The target is the bacterial ribosome hibernation promoting factor.

Target sequence: MRVTFTARHFKASEQLRQYAENEVKKLKKFFDGIVDCDVILTKQRANCTVEITINVHNSVLPVKETSDDFFKSIDLAVEKMERQLKKYKEKLRGHPRKKLSESIPIVKEEKEKIEQI

Starting antibody Fv, with heavy (HC) and light (LC) chains each numbered sequentially: VH: EVQLVESGAEVVKPGASVKMSCKASGYDFTEYFMHWIKQTPGQGLEWIGAIFPENDGTSYTQKFKVKATLTSDKSSSTAYMQLSSLTSEDSAVYFCARTGEDSVYIAQYWGQGTSVTVSS VL: DIVMTQSPASLTVSLGQRATISCRASKSVKLVRNNYLHWYQQRPGQPPKLLIYLAKFLNSGVPARFNGSGSGTDFTLNIHPVEEEDAATYYCQHSDSSSFTFGSGTKLEIK

Computed backbone of the complex, before any changes:
């Protein structure tokens, strides 16, 4: 699983970056078909927004959470993504009728690479 | 390099007011909370309140709502705290502290402290 | 209204040994997956310095001999091996959107 991390309008600490990457890598426990995971952190005044976008073959699963703390926002976003991955996995187990093509609208497939400072 | 430089020591009479300053440099002053913390010998550290310079929003601990007034000046990147109706219980060192990059709830950068002595 | 209780109030430790400092919160400081409990060091005549945040993350530039652990209401700061520059007062602190509360402090002396 490839993880891309982007911080907008602030310089993320190495600890924050490592925390985000480690927490999203745990999502493989809920679905091992994950191809890419894009994590975008945006700071706007006191608002700490985390967007996690997971690419699974032909589908995109996005989540977005905002709070006053990036660690809290990451935790909330990962919990939300865990629920979405469980739902996605249950649809795939249902029948061989390719329920994957019926379940999730394509939202966005663009990715950003993290440039290390 | 984030730096917070506080104003010098004050010796004042009971009943007076004092206004101290915290000059910030090395970052965008308007984007971070500035906290104020009181330290007394034997009583440790007490949070007074915080100000967000972008909009001058303030929050205070109940104990300090009447005692302290927080203001800021964006043009000089300086936060201020005024203490009113001083008593000997206000004799303390007062710190300004800026929040960290990752969370608004940690005090990552501290000024050197302003000593206030209230004596007759 | 959360109360942060530190123990001991003071301790004396030999160079190279382990110092253990406890902090207890009157209610859980865990939010989602992290504990909102931080540790500060204050040497005489200096401002406090952030050591550990969210119970276990070392602040930049803090030596690895400092270690934070615990969850919920019970937290520990360990210093091993203790060095002369560690003589200071240590404070735990809880923070969230409605609470900024410091513990009473623990003074560490080196013999």
């Amino acid at each position: 699983m490839r993880v891309t991390f982007t911080a907008r309008h602030f310089k993320a600490s190495e600890q924050l970056r490592q925390y985000a990457e480690n927490e999203v890598k745990k999502l493989k426990k809920f679905f091992d078909g994950i191809v890419d995971c894009d994590v975008i952190l945006t700071k706007q005044r006191a608002n700490c927004t985390v967007e996690i976008t997971i690419n699974v073959h032909n589908s995109v699963l996005p989540v977005k959470e905002t709070s006053d703390d990036f660690f809290k926002s990451i935790d909330l976003a990962v919990e939300k993504m865990e629920r979405q991955l469980k739902k996605y996995k249950e649809k795939l187990r249902g029948h061989p009728r390719k329920k994957l093509s019926e379940s999730i609208p394509i939202v966005k497939e663009e990715k950003e690479k993290i440039e290390q400072i | 390099e984030v730096q917070l430089v506080e104003s010098g020591a004050e010796v004042v009479k009971p009943g007076a007011s004092v206004k101290m300053s915290c000059k910030a440099s090395g970052y965008d002053f308007t984007e971070y909370f500035m906290h104020w913390i009181k330290q007394t010998p034997g009583q440790g550290l007490e949070w007074i309140g915080a100000i967000f310079p972008e909009n001058d929003g303030t929050s205070y601990t109940q104990k300090f709502k009447v005692k302290a007034t927080l203001t800021s000046d964006k043009s000089s990147s300086t936060a201020y705290m005024q203490l009113s109706s001083l008593t000997s219980e206000d004799s303390a060192v007062y710190f300004c502290a800026r929040t960290g990059e990752d969370s608004v709830y940690i005090a990552q950068y501290w000024g050197q402290g302003t000593s206030v002595t209230v004596s007759s | 209204d959360i109360v942060m209780t530190q123990s001991p109030a003071s301790l004396t430790v030999s160079l190279g040994q382990r110092a253990t400092i406890s902090c207890r919160a009157s209610k859980s400081v865990k939010l989602v997956r992290n504990n909102y409990l931080h540790w500060y060091q204050q040497r005489p005549g200096q401002p406090p310095k952030l050591l550990i945040y969210l119970a276990k993350f070392l602040n930049s530039g803090v030596p690895a001999r400092f270690n934070g652990s615990g969850s919920g209401t019970d937290f520990t700061l360990n210093i091993h091996p203790v060095e002369e520059e560690d003589a200071a007062t240590y404070y735990c602190q809880h923070s969230d959107s409605s609470s900024f509360t410091f513990g009473s402090g623990t003074k560490l002396e080196i013999k």

None of these binders has been made or tested, and all structures and binding effects are predictions.

The first candidate changes HC glutamate 54 to tyrosine, in CDR-H2, where the glutamate only grazes target Arg45. Predicted affinity goes up, and this becomes the baseline. The tyrosine lies against Arg45 and hydrogen-bonds to it, while HC Glu31 gains a salt bridge and a hydrogen bond to the same arginine. An aromatic ring offers arginine a broad surface to rest on, which may help hold it in place.

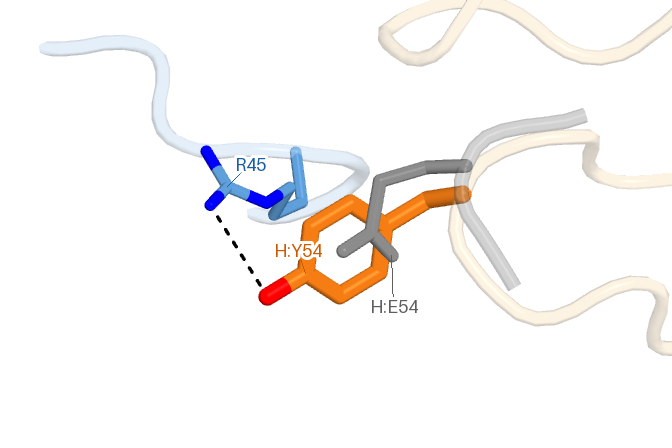
HC glutamate 54 to tyrosine beside target Arg45, with the old side chain in gray, the new one in orange and the target in blue. Only one of the repeated predictions is pictured each time, with dashes for its possible hydrogen bonds; some don't hold up in repeat predictions, and the text doesn't count them.

Two CDR-H3 replacements come next: HC glutamate 101 to aspartate and HC tyrosine 105 to asparagine. Glu101 makes a backbone hydrogen bond with target Lys43, and Tyr105 rests on target Asp68 and Asp69, hydrogen-bonding to Asp68. Carrying both, the binder is predicted to bind like the baseline, which stays. The shorter side chains hardly reach the target, but HC Val104 gains a backbone hydrogen bond with Asp68 that may offset the losses.

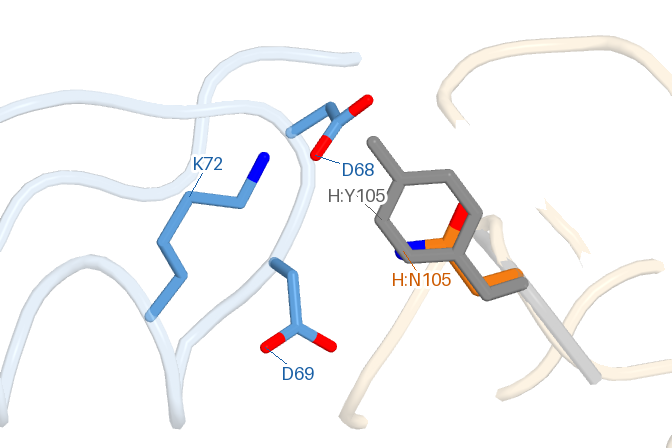
HC tyrosine 105 to asparagine, with target Asp68, Asp69 and Lys72.

The next candidate changes LC tyrosine 53 to phenylalanine, at a framework position that leans on target Phe71. Its computed affinity comes out ahead, and the replacement is kept. The ring still meets Phe71 and now touches target Gln15, which LC Phe57 releases. Removing the hydroxyl may let it settle more comfortably, and CDR-H3 also gains contacts with target Asp68 and Asp69.

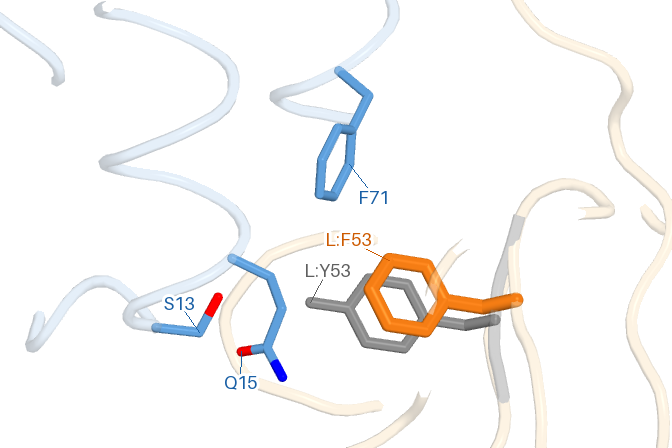
LC tyrosine 53 to phenylalanine, with target Ser13, Gln15 and Phe71.

In CDR-H3, the binder is altered from HC serine 103 to tyrosine. The serine touches target Asp69 and hydrogen-bonds to it. The modelled grip stays about as it was, and so does the baseline. The tyrosine leaves Asp69 for target Phe71, apparently an even trade of a polar contact for an aromatic one.

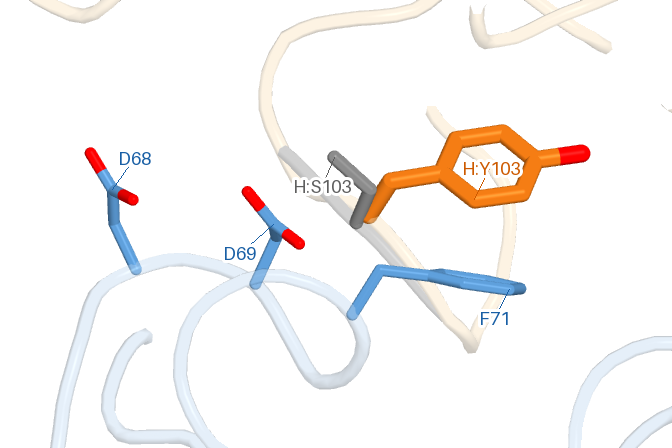
HC serine 103 to tyrosine, with target Asp68, Asp69 and Phe71.

One candidate pairs HC phenylalanine 33 to tyrosine with LC valine 32 to leucine. Phe33, in CDR-H1, sits against target Ala46, and Val32, in CDR-L1, against target Asp75, Leu76 and Glu79. With the pair, predicted binding improves, and both join the baseline. Tyr33 only brushes Ala46, while Leu32 keeps Asp75 and Leu76 and exchanges Glu79 for Lys72. Leucine's longer reach may suit this helix surface, but neither replacement is tried alone, so the credit cannot be assigned.

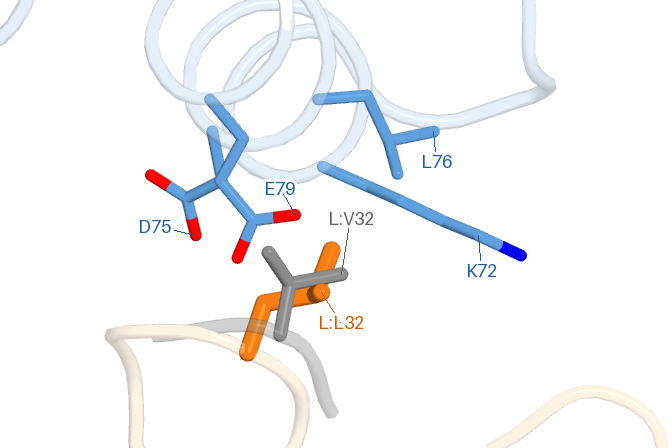
LC valine 32 to leucine, with target Lys72, Asp75, Leu76 and Glu79.

In CDR-H1, the next replacement is HC tyrosine 32 to tryptophan. The tyrosine makes only glancing contact with target Lys43. The target is expected to find this candidate a looser partner, so it is dropped. Tryptophan does press against Lys43, but HC Glu101 loses its hydrogen bond to that residue and its contact with target Phe10. The larger ring may be crowding CDR-H3, at a cost that new hydrogen bonds elsewhere do not repay.

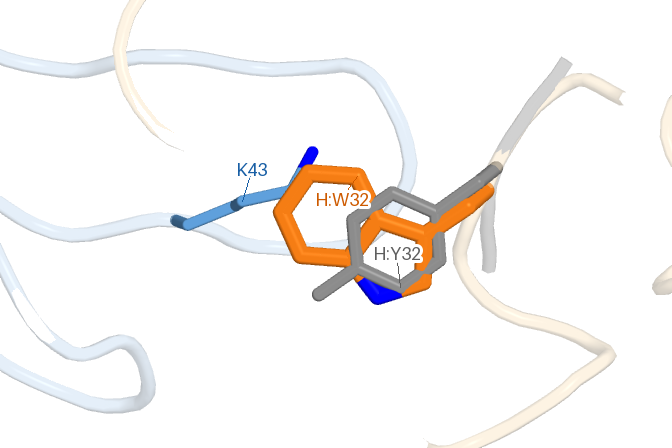
HC tyrosine 32 to tryptophan, with target Lys43.

The same residue, with its faint Lys43 contact, is then changed from HC tyrosine 32 to serine. Predicted affinity is flat, and the baseline keeps tyrosine. Serine has no lasting contact with the target, while HC Glu101 gains a salt bridge to Lys43. This position seems to contribute little directly, tolerating a smaller side chain more readily than a larger one.

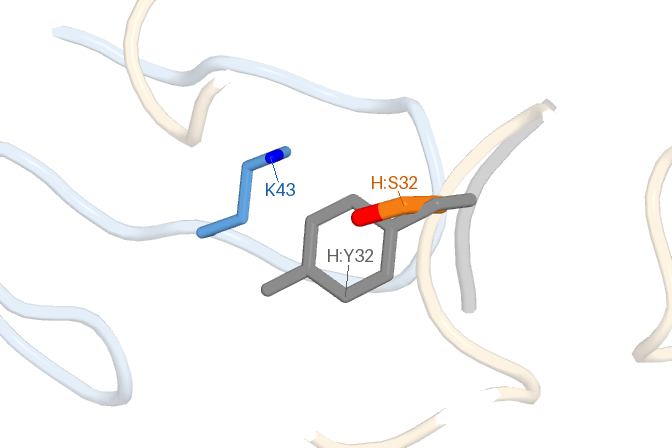
HC tyrosine 32 to serine, with target Lys43.

Next door, a candidate changes HC glutamate 31 to glutamine. The glutamate lies against target Arg45, forming a salt bridge and a hydrogen bond to its backbone. Carrying glutamine, the binder is predicted to bind about as well as the baseline and is set aside. It still touches Arg45 but loses both polar interactions. The charge pair may be worth little, or a new salt bridge from HC Glu101 to target Lys43 may compensate.

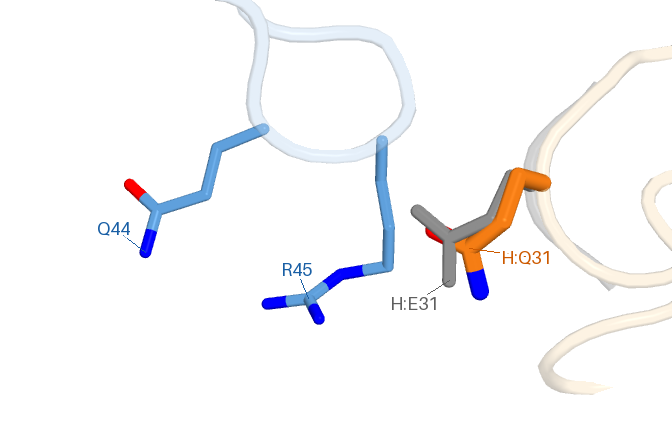
HC glutamate 31 to glutamine, with target Gln44 and Arg45.

In CDR-L1 comes LC tyrosine 36 to proline. The tyrosine rests on target Asp69 and hydrogen-bonds to it. Set against the baseline, the computed affinity falls far behind, and the replacement is discarded. Proline makes no steady contact, LC Leu31 loses target Lys72, and HC Glu101 loses target Phe10. Besides removing the ring and hydroxyl, proline restricts the backbone, so the cost probably combines a lost anchor with a disturbed loop.

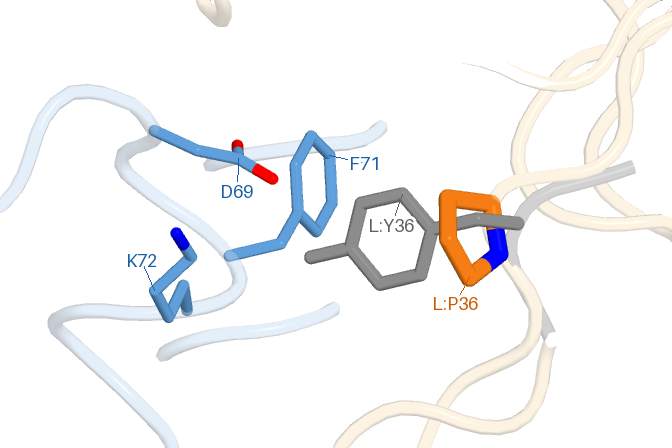
LC tyrosine 36 to proline, with target Asp69, Phe71 and Lys72.

The same loop is altered from LC arginine 33 to asparagine. Here the arginine forms salt bridges with target Glu23 and Glu82, touches Asp75 and Val78, and makes a backbone hydrogen bond with Asp75. The modelled grip is essentially unchanged, and the baseline stands. Asparagine loses the salt bridges but keeps the backbone bond and adds a side-chain hydrogen bond to Asp75. Charge pairs on a protein surface compete with water, which may be why one local bond can stand in for them.

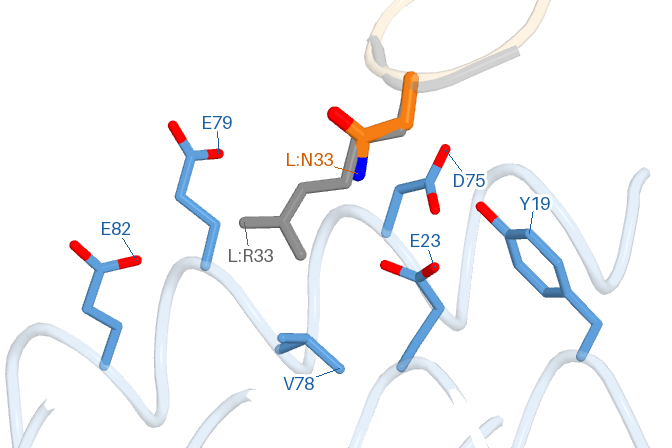
LC arginine 33 to asparagine, with target Tyr19, Glu23, Asp75, Val78, Glu79 and Glu82.

Back in CDR-H3, a candidate changes HC aspartate 102 to glutamate. The aspartate hydrogen-bonds to target Ser13, touches Leu16 and Phe71, and pairs its backbone with that of Phe70. With glutamate, predicted binding strengthens, giving a new baseline. The Phe71 contact goes, but the others remain and a hydrogen bond to the Ser13 backbone appears. The extra methylene probably lets the carboxylate reach both parts of the serine.

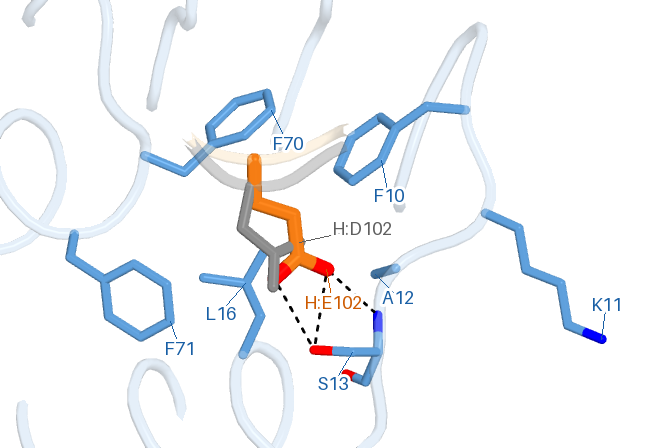
HC aspartate 102 to glutamate, with target residues including Ser13, Leu16, Phe70 and Phe71.

The following replacement is HC glutamate 31 to aspartate, at the residue that touches target Arg45 and forms a salt bridge with it. The target is expected to find this an equivalent partner, so glutamate stays. Aspartate preserves both interactions, suggesting that Arg45 accommodates either length of acid.

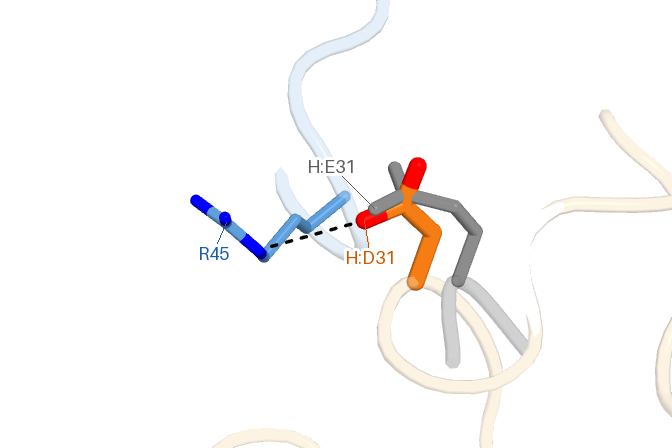
HC glutamate 31 to aspartate, with target Arg45.

Another candidate combines HC phenylalanine 52 to tyrosine with LC phenylalanine 53 to tyrosine. The first, in CDR-H2, lies against target Arg45, and the second against target Gln15 and Phe71. Predicted affinity is level, and neither is carried forward. HC Tyr52 shifts to target Ala46 and hydrogen-bonds to its backbone, while LC Tyr53 gives up Gln15. Since phenylalanine was favored at LC 53 earlier, a gain at HC 52 could be masking a loss, though this pair cannot establish that.

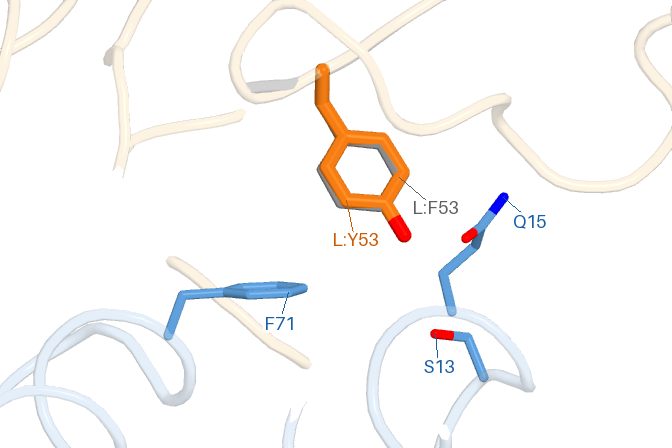
LC phenylalanine 53 to tyrosine, with target Ser13, Gln15 and Phe71 and the old binder laid onto the new pose.

Two earlier replacements now appear together, HC glutamate 31 to aspartate and LC arginine 33 to asparagine. In this baseline, Glu31 pairs with target Arg45, while Arg33 bridges to target Glu23, Glu79 and Glu82 and contacts Asp75. Carrying both, the binder is predicted to match the baseline, which is retained. Asp31 only touches Arg45, and Asn33 again hydrogen-bonds to Asp75. The salt bridges at both positions thus appear dispensable, although HC Glu101 gains one to target Lys43 that may cushion their loss.

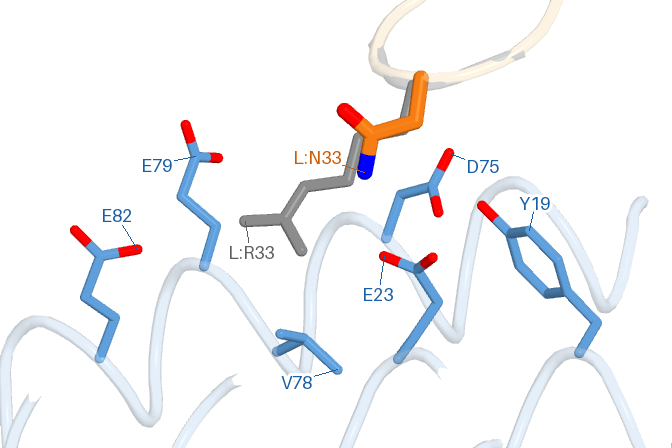
LC arginine 33 to asparagine, with target Tyr19, Glu23, Asp75, Val78, Glu79 and Glu82.

The next candidate changes HC glutamate 102 to tyrosine. The glutamate holds both the side chain and backbone of target Ser13, touches Leu16, and shares a backbone bond with Phe70. The variant's computed affinity comes out behind, so glutamate remains. Tyrosine actually touches more, lying against target Phe10, Ser13, Leu16 and Phe70 and hydrogen-bonding to the backbones of Lys11 and Ser13. However, the bond to the Ser13 side chain is gone, and LC Phe53 loses target Gln15. The site seems to prefer a well-placed carboxylate to a bulky ring.

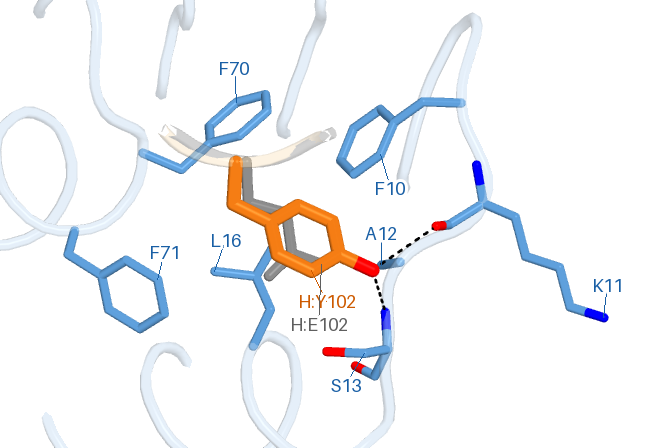
HC glutamate 102 to tyrosine, with target residues including Phe10, Lys11, Ser13, Leu16 and Phe70.

In CDR-L1, the binder is altered by LC leucine 31 to valine and LC asparagine 34 to leucine. Leu31 touches target Lys72, while Asn34 rests on target Tyr19 and hydrogen-bonds to it and to Asp75. The modelled grip holds steady, and the baseline is unchanged. Val31 only skims Asp75 and LC Leu32 loses Lys72, but Leu34 nestles against Tyr19 and Phe71. Nonpolar contact with these two rings may make up for what is lost.

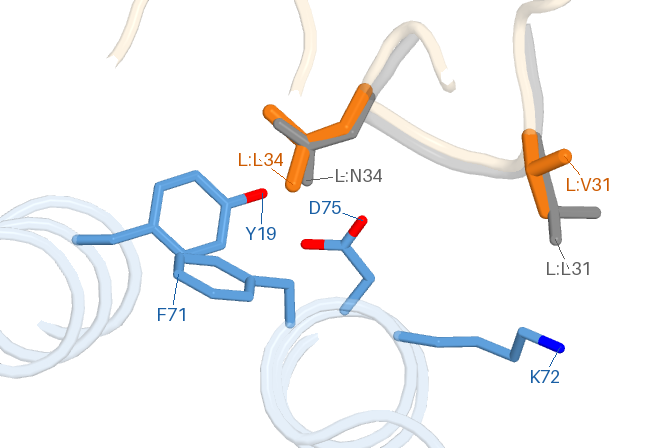
LC leucine 31 to valine and asparagine 34 to leucine, with target Tyr19, Phe71, Lys72 and Asp75.

The best design carries HC Tyr33, Tyr54 and Glu102 with LC Leu32 and Phe53. It is predicted to bind far better than the starting antibody, with a confidently modelled interface.

Final sequence: VH: EVQLVESGAEVVKPGASVKMSCKASGYDFTEYYMHWIKQTPGQGLEWIGAIFPYNDGTSYTQKFKVKATLTSDKSSSTAYMQLSSLTSEDSAVYFCARTGEESVYIAQYWGQGTSVTVSS VL: DIVMTQSPASLTVSLGQRATISCRASKSVKLLRNNYLHWYQQRPGQPPKLLIFLAKFLNSGVPARFNGSGSGTDFTLNIHPVEEEDAATYYCQHSDSSSFTFGSGTKLEIK

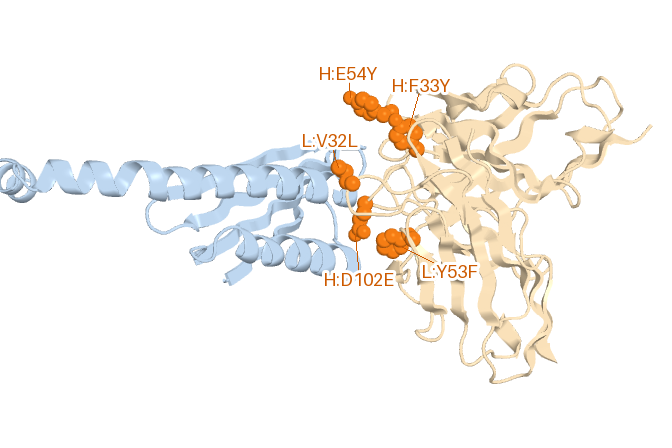
The whole final complex, with the target in pale blue, the binder in pale orange and the side chains that differ from the start as orange spheres.

For this target, the predictions favor an acid at HC 102, preferably glutamate, that reaches target Ser13 while its backbone pairs with Phe70. They also favor aromatic residues at three places: tyrosine at HC 54 against target Arg45, phenylalanine at LC 53 against target Gln15 and Phe71, and tyrosine at LC 36 on target Asp69. Leucine at LC 32, along the target helix bearing Lys72, Asp75 and Leu76, is favored together with tyrosine at HC 33.

There is more freedom at HC 31, which accepts either acid or glutamine, at HC 103, which accepts serine or tyrosine, and at LC 33, where asparagine bonded to target Asp75 does about as well as arginine with its salt bridges. The predictions argue most strongly against proline at LC 36, and also against tryptophan at HC 32 and tyrosine at HC 102, where a bigger side chain touches more of the target yet is expected to bind less well.